Client: What surface does this nanobody cover on its target, a Rap1a immunity protein domain-containing protein from Betaproteobacteria?

The target sequence is: MYMNVRRFMLILCVFAAGIAPSHAEQIQKQFITSQEVREWSMSSDADIRNKFSGFVLGIHDAFNELFFCTQSSVSGLDIELTARAYLSANSQLRHKSGADVIRQSLSDAYKCGKR

The starting nanobody is: EVQLVESGGGVVQPGGSLRLSCAASGFTFRNYAMYWYRQAAGIERELIASIHRLGITYYVKSVKGRFTISRDNSENTMYLQMNSLRAEDTGLYYCAKLSLDSSSQGTSGSDFFEYWGQGTLVTVSS

Consultant: It covers a mostly helical face with neighbouring loops, where the target's Leu77, Leu81 and Ala85 lie among charged residues such as Arg49, Asp78 and Glu80. Numbering is sequential along each chain, not by an antibody scheme. All structures and binding outcomes here are computed predictions, not measurements.

Client: How would you characterise the binding outcome of R53K, L100P and S104M together?

Consultant: Greatly impaired binding is predicted. In the starting binder, CDR2's Arg53 forms a salt bridge with target Asp78 and hydrogen-bonds to the backbone of target Ser73. In CDR3, Leu100 rests against target Leu77, which Ser104 only grazes. The variant has no reliable pose, and no single mutation can be blamed.

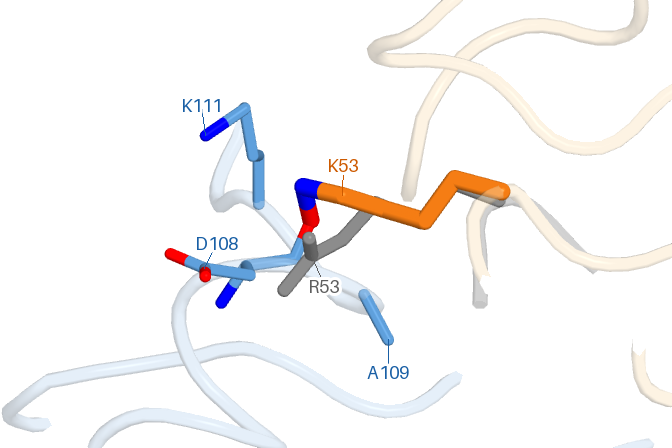
R53K near target Asp108, Ala109 and Lys111, with the earlier binder overlaid on the new pose (old side chain gray, new orange, target residues blue). These views use one predicted model apiece and draw its polar contacts as dashes; a bond that most other predictions lack is treated as absent in the text.

Client: True or false: S50W with Q105G would boost the starting binder's affinity.

Consultant: True, predicted affinity rises sharply, making this the best design so far. CDR2's Ser50 hardly reaches target Ala85, whereas the larger tryptophan covers both it and Thr82. In CDR3, Gly105 gives up a faint contact with target Glu80. Either mutation could be responsible, and both carry forward.

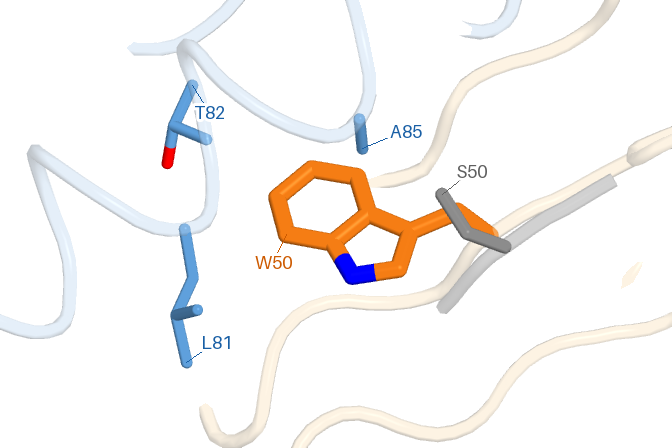
S50W beside target Leu81, Thr82 and Ala85.

Client: I need a binder at least as good as the best design so far. Does adding S102W clear that bar?

Consultant: No, it is predicted to fall short. CDR3's Ser102 touches target Leu77 and hydrogen-bonds to target Asp78. Tryptophan keeps a backbone bond to target Ser75 but trades those contacts for packing against it, suggesting a small polar side chain fits better.

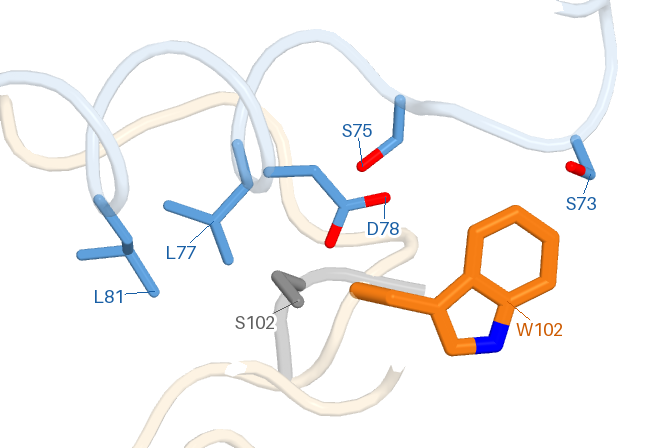
S102W beside target Ser75, Leu77 and Asp78.

Client: Is H52L likely to harm binding?

Consultant: No, it is predicted to help, and it carries forward. CDR2's His52 contacts target Asp78 and hydrogen-bonds to target Tyr110. Leucine instead lies against target Leu81 and Thr82, whose nonpolar surfaces probably suit it.

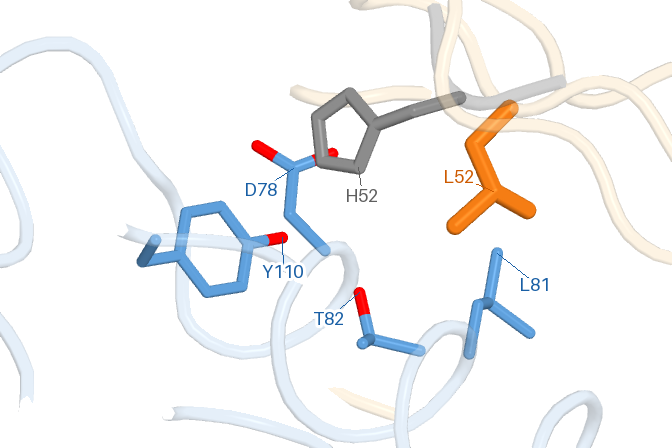
H52L among target Asp78, Leu81, Thr82 and Tyr110.

Client: Is it true that R53K, Y58G and S110T would leave binding unaffected?

Consultant: No, predicted binding drops. Lys53 keeps the positive charge yet loses arginine's bonds to target Asp78 and Ser73. Gly58 removes a CDR2 ring that covers target Ala85, Tyr86 and Ala89, while CDR3 position 110 skims target Arg49 either way. Both losses plausibly contribute.

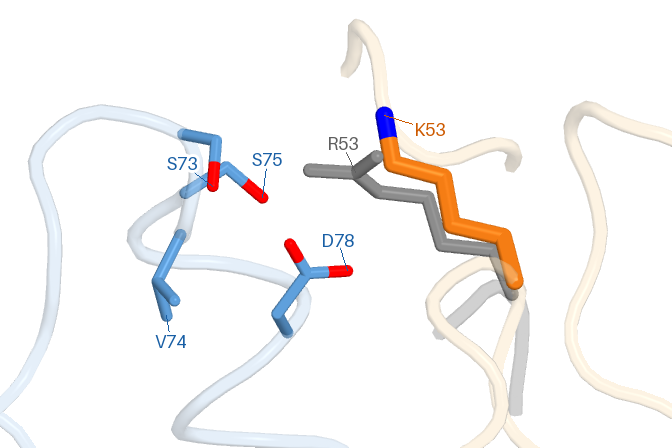
R53K beside target Ser73, Val74, Ser75 and Asp78.

Client: Characterise the outcome of S104V with G105V.

Consultant: Modelled binding is impaired. Binder position 104 still brushes target Leu77, while Val105 loses a marginal contact with target Glu80. Binder Thr107 also loses its backbone bond to Glu80, so the branched valines may restrict CDR3's shape.

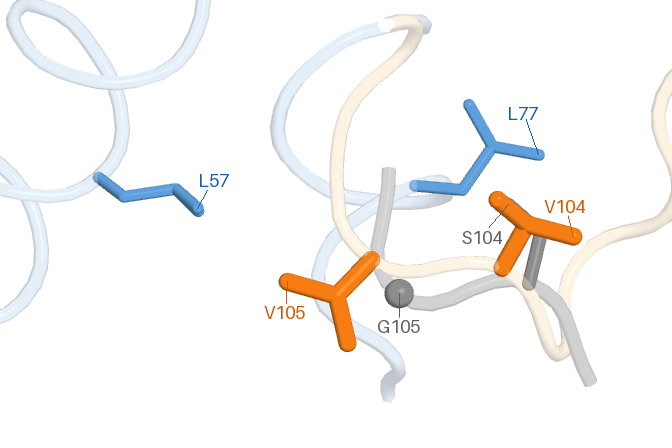
S104V and G105V near target Leu57 and Leu77.

Client: True or false: S108P with S110D would raise affinity.

Consultant: False; predicted affinity falls steeply. In CDR3, Pro108 loses serine's contact with target Asn50, and neighbouring Thr107 loses its backbone bond to target Glu80. Asp110 gains a backbone bond to target Arg49, which serine only skims. Proline's rigidity or the added charge could be responsible.

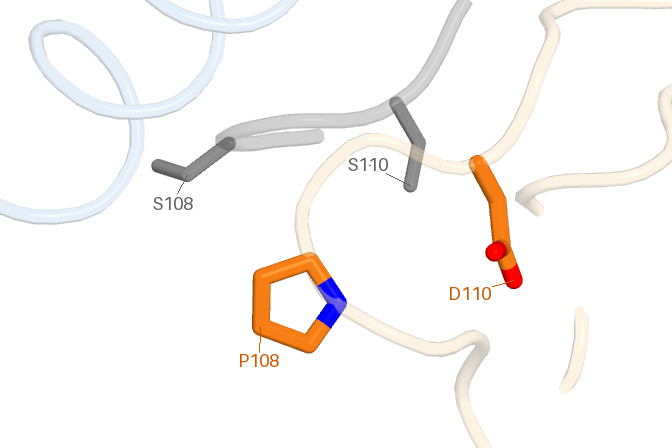
S108P and S110D, with the earlier binder overlaid on the new pose.

Client: Does the R53V variant at least match the best design so far?

Consultant: No, it is predicted to fall far short, with no dependable pose. Short, uncharged valine cannot reproduce arginine's salt bridge to target Asp78 or its side-chain bond to target Ser73, which suggests Arg53 anchors the binder.

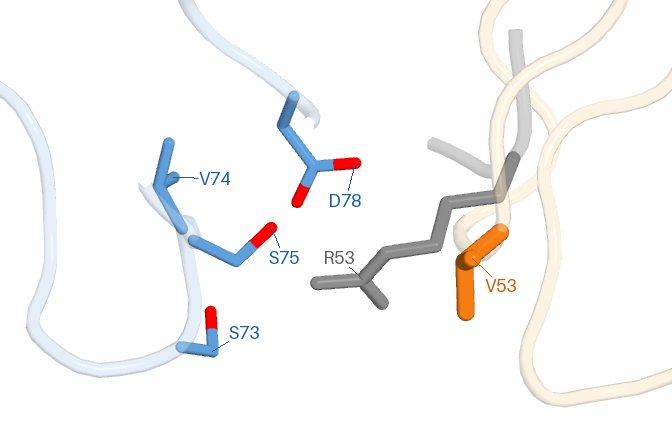
R53V near target Ser73, Val74, Ser75 and Asp78.

Client: Are R53S, L100V and G106R together likely to be harmful?

Consultant: Yes, severely in the prediction, which yields no trustworthy pose. The variant removes Arg53, shortens the side chain facing target Leu77, and puts a bulky charge where CDR3's Gly106 grazes target Leu77 and Glu80. Losing Arg53 might alone suffice.

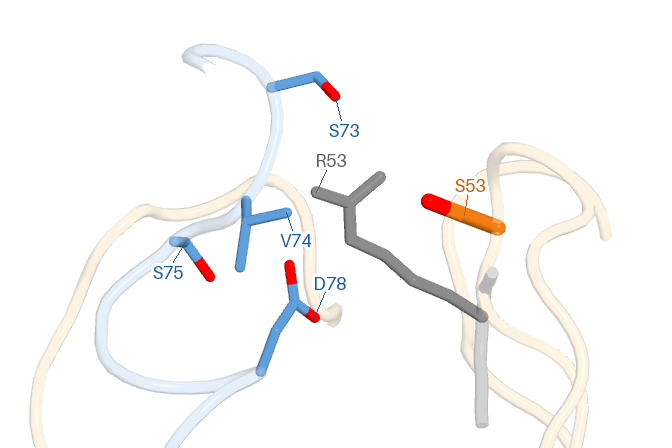
R53S near target Ser73, Val74, Ser75 and Asp78.

Client: Would L52F leave binding unaffected?

Consultant: No, computed binding drops sharply. Phenylalanine keeps leucine's contacts with target Leu81 and Thr82 and adds Ala85, so the contacts do not explain the result. The ring may be too bulky.

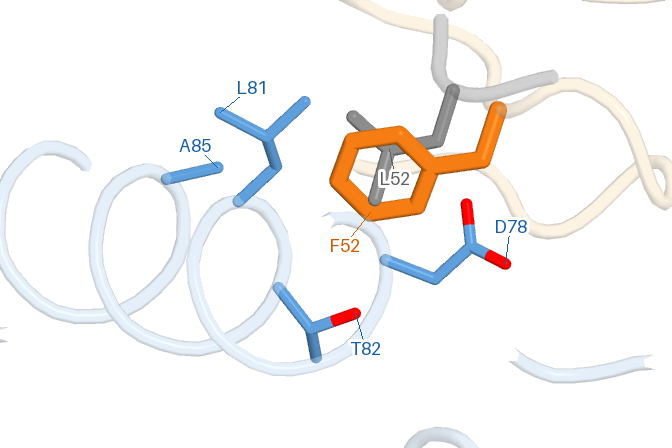
L52F among target Asp78, Leu81, Thr82 and Ala85.

Client: What is the binding outcome of S108L?

Consultant: Predicted binding improves, giving a new best design so far. Binder Ser108 touches target Asn50. Leucine instead nestles among target Phe52, Leu77, Glu80 and Leu81, while its backbone bonds to target Arg49 and Glu80. Covering this largely nonpolar patch probably outweighs binder Thr107's lost bonds to Glu80.

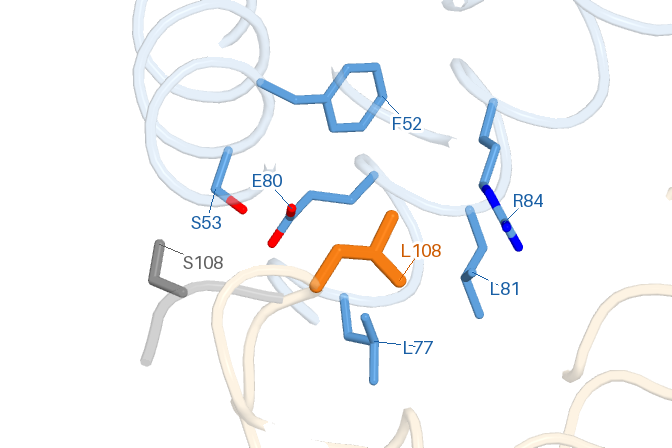
S108L among target Phe52, Leu77, Glu80 and Leu81, with the earlier binder overlaid on the new pose.

Client: True or false: W50S, I56L and G106V would boost affinity.

Consultant: True, expected affinity goes up, and all three carry forward. Ser50 surrenders tryptophan's packing against target Ala85, Ser88 and Ala89. CDR2's Leu56 meets target Ala109 and Tyr110 just as isoleucine does, and Val106 only brushes target Leu77. The contacts leave the gain unexplained, but Trp50 is dispensable in this combination.

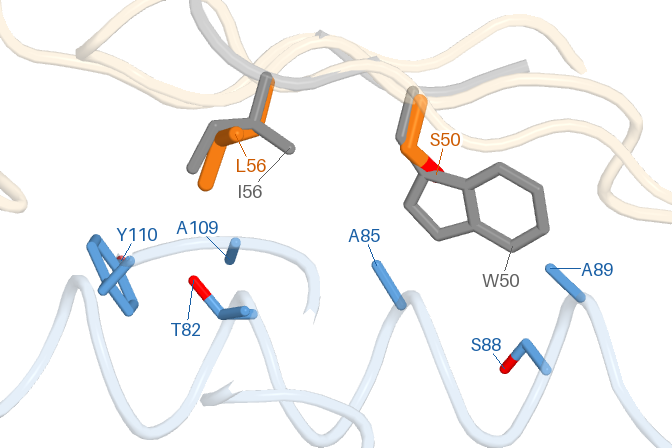
I56L and W50S near target Ala85, Ser88, Ala89, Ala109 and Tyr110.

Client: Does L56V with L108T clear the bar that design sets?

Consultant: No, its predicted binding falls far short. The shorter Val56 keeps target Ala109 but loses Tyr110. Thr108 retains the backbone bonds but exchanges packing against target Ser41, Phe52 and Leu77 for hydrogen bonds to target Glu80 and the Arg49 backbone. Either loss of packing could matter.

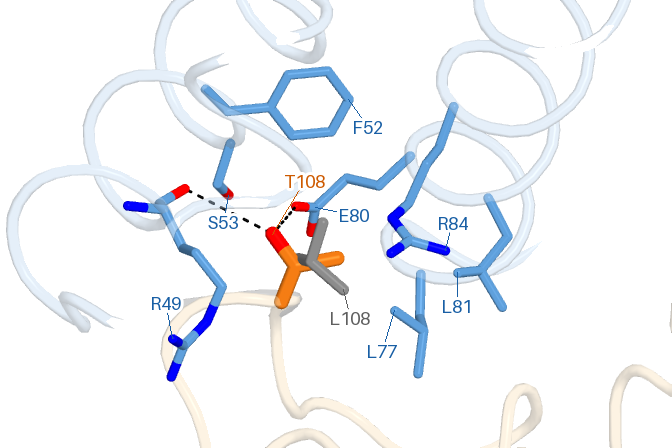
L108T among target Arg49, Phe52, Leu77 and Glu80.

Client: Is T107K likely to harm binding?

Consultant: No, it is predicted to be neutral, and it is not kept. CDR3's Thr107 makes only glancing contacts. The longer lysine reaches target Ser53 and Leu57 without evident benefit.

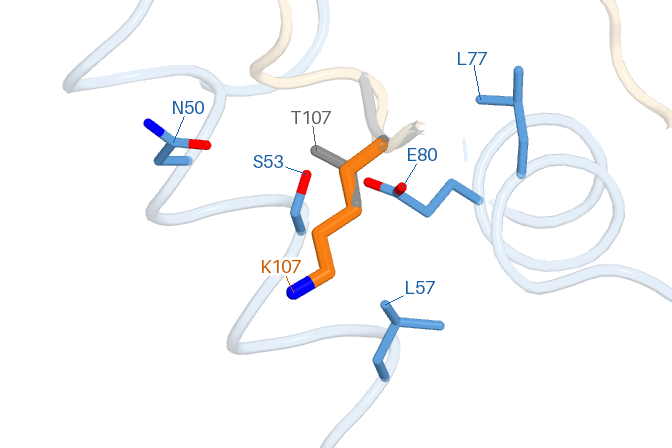
T107K near target Asn50, Ser53 and Leu57.

Client: Is it true that L54N would leave binding unaffected?

Consultant: Yes, modelled binding is essentially unaffected, and Leu54 stays. This CDR2 leucine leans on target Val74, whereas asparagine just grazes target Tyr110. Binder Arg53 also loses its bond to target Ser73, so that bond and the Val74 contact both appear expendable here.

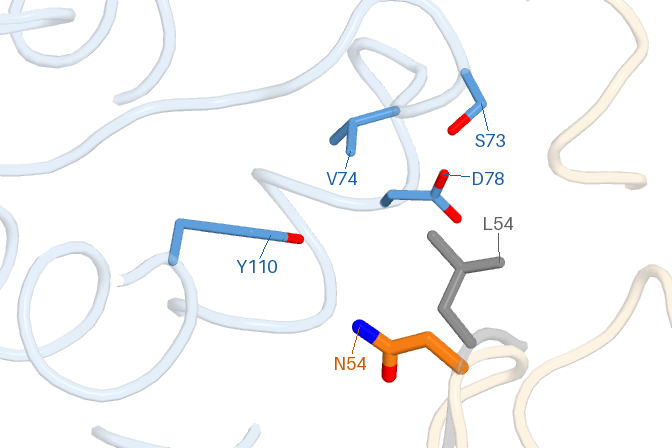
L54N near target Ser73, Val74, Asp78 and Tyr110.

Client: Characterise V106G with L108T.

Consultant: Predicted binding is about unchanged, and neither mutation is kept. Binder position 106 remains peripheral. Thr108 again gives up nonpolar packing, keeps the backbone bonds and hydrogen-bonds to target Glu80. That casts suspicion on L56V in the earlier pairing, although Gly106 could be compensating here.

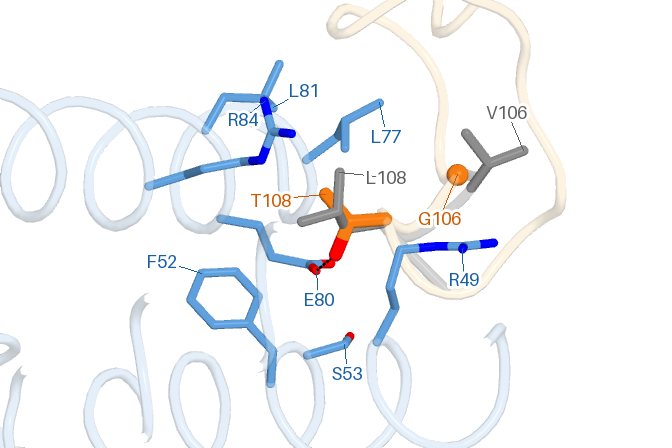
L108T and V106G near target Arg49, Phe52, Leu77 and Glu80.

Client: True or false: T107R would increase affinity.

Consultant: False; computed affinity stays level, so Thr107 remains. Like lysine, arginine replaces glancing contacts with packing against target Ser53 and Leu57, which seems to add little.

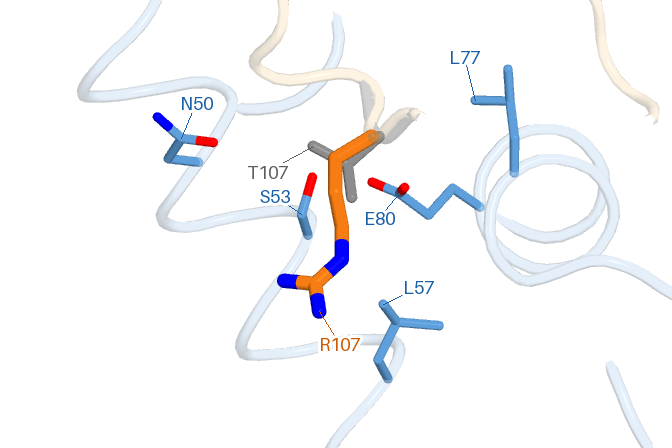
T107R near target Asn50, Ser53 and Leu57.

Client: Is the G109E variant at least as good as the best design so far?

Consultant: No, it is predicted to bind less well. CDR3's Gly109 makes a backbone bond to target Ser53, while glutamate merely skims target Ala46 and Arg49. Binder Leu108 also loses its contact with target Ser41 and its bond to Arg49. A side chain here probably keeps the loop from settling close.

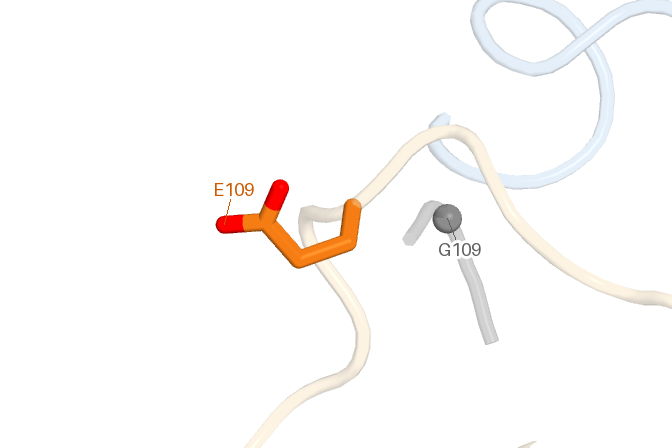
G109E, with the earlier binder overlaid on the new pose.

Client: Which variant ranks best overall?

Consultant: The one produced by W50S, I56L and G106V, which is predicted to bind far better than the start. With position 50 back to serine, it differs from the start by H52L, I56L, Q105G, G106V and S108L.

Its sequence is: EVQLVESGGGVVQPGGSLRLSCAASGFTFRNYAMYWYRQAAGIERELIASILRLGLTYYVKSVKGRFTISRDNSENTMYLQMNSLRAEDTGLYYCAKLSLDSSSGVTLGSDFFEYWGQGTLVTVSS

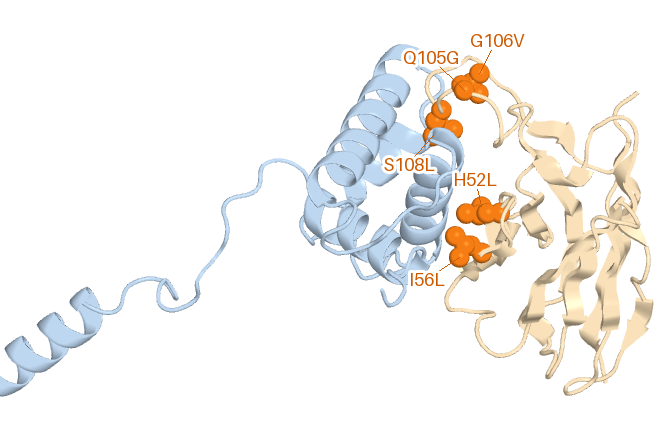
The final complex, with the target pale blue, the binder pale orange and side chains that differ from the start as orange spheres.

Client: What does this target want from a binder?

Consultant: In CDR2, the predictions favor arginine at 53 to pair with target Asp78, and leucine at 52 against target Leu81 and Thr82. Leu56 against target Ala109 and Tyr110, and Tyr58 over target Ala85 and Tyr86, also look useful, though neither is changed alone.

In CDR3, they favor a small polar Ser102, a glycine at 109, and backbone bonds to target Arg49, Ser53 and Glu80. Leucine at 108 covers target Phe52 and Leu77, although threonine matches it when paired with Gly106. Binder Leu100 also meets Leu77, while binder Asp111 and Phe112 engage target Arg49 through charge and packing. Binder positions 54 and 107 tolerate the substitutions tried.

The predictions argue against replacing Arg53, putting phenylalanine at 52 or tryptophan at 102, and placing glutamate at 109. Less certainly, they disfavor shortening Leu56, prolines at 100 or 108, and paired valines at 104 and 105.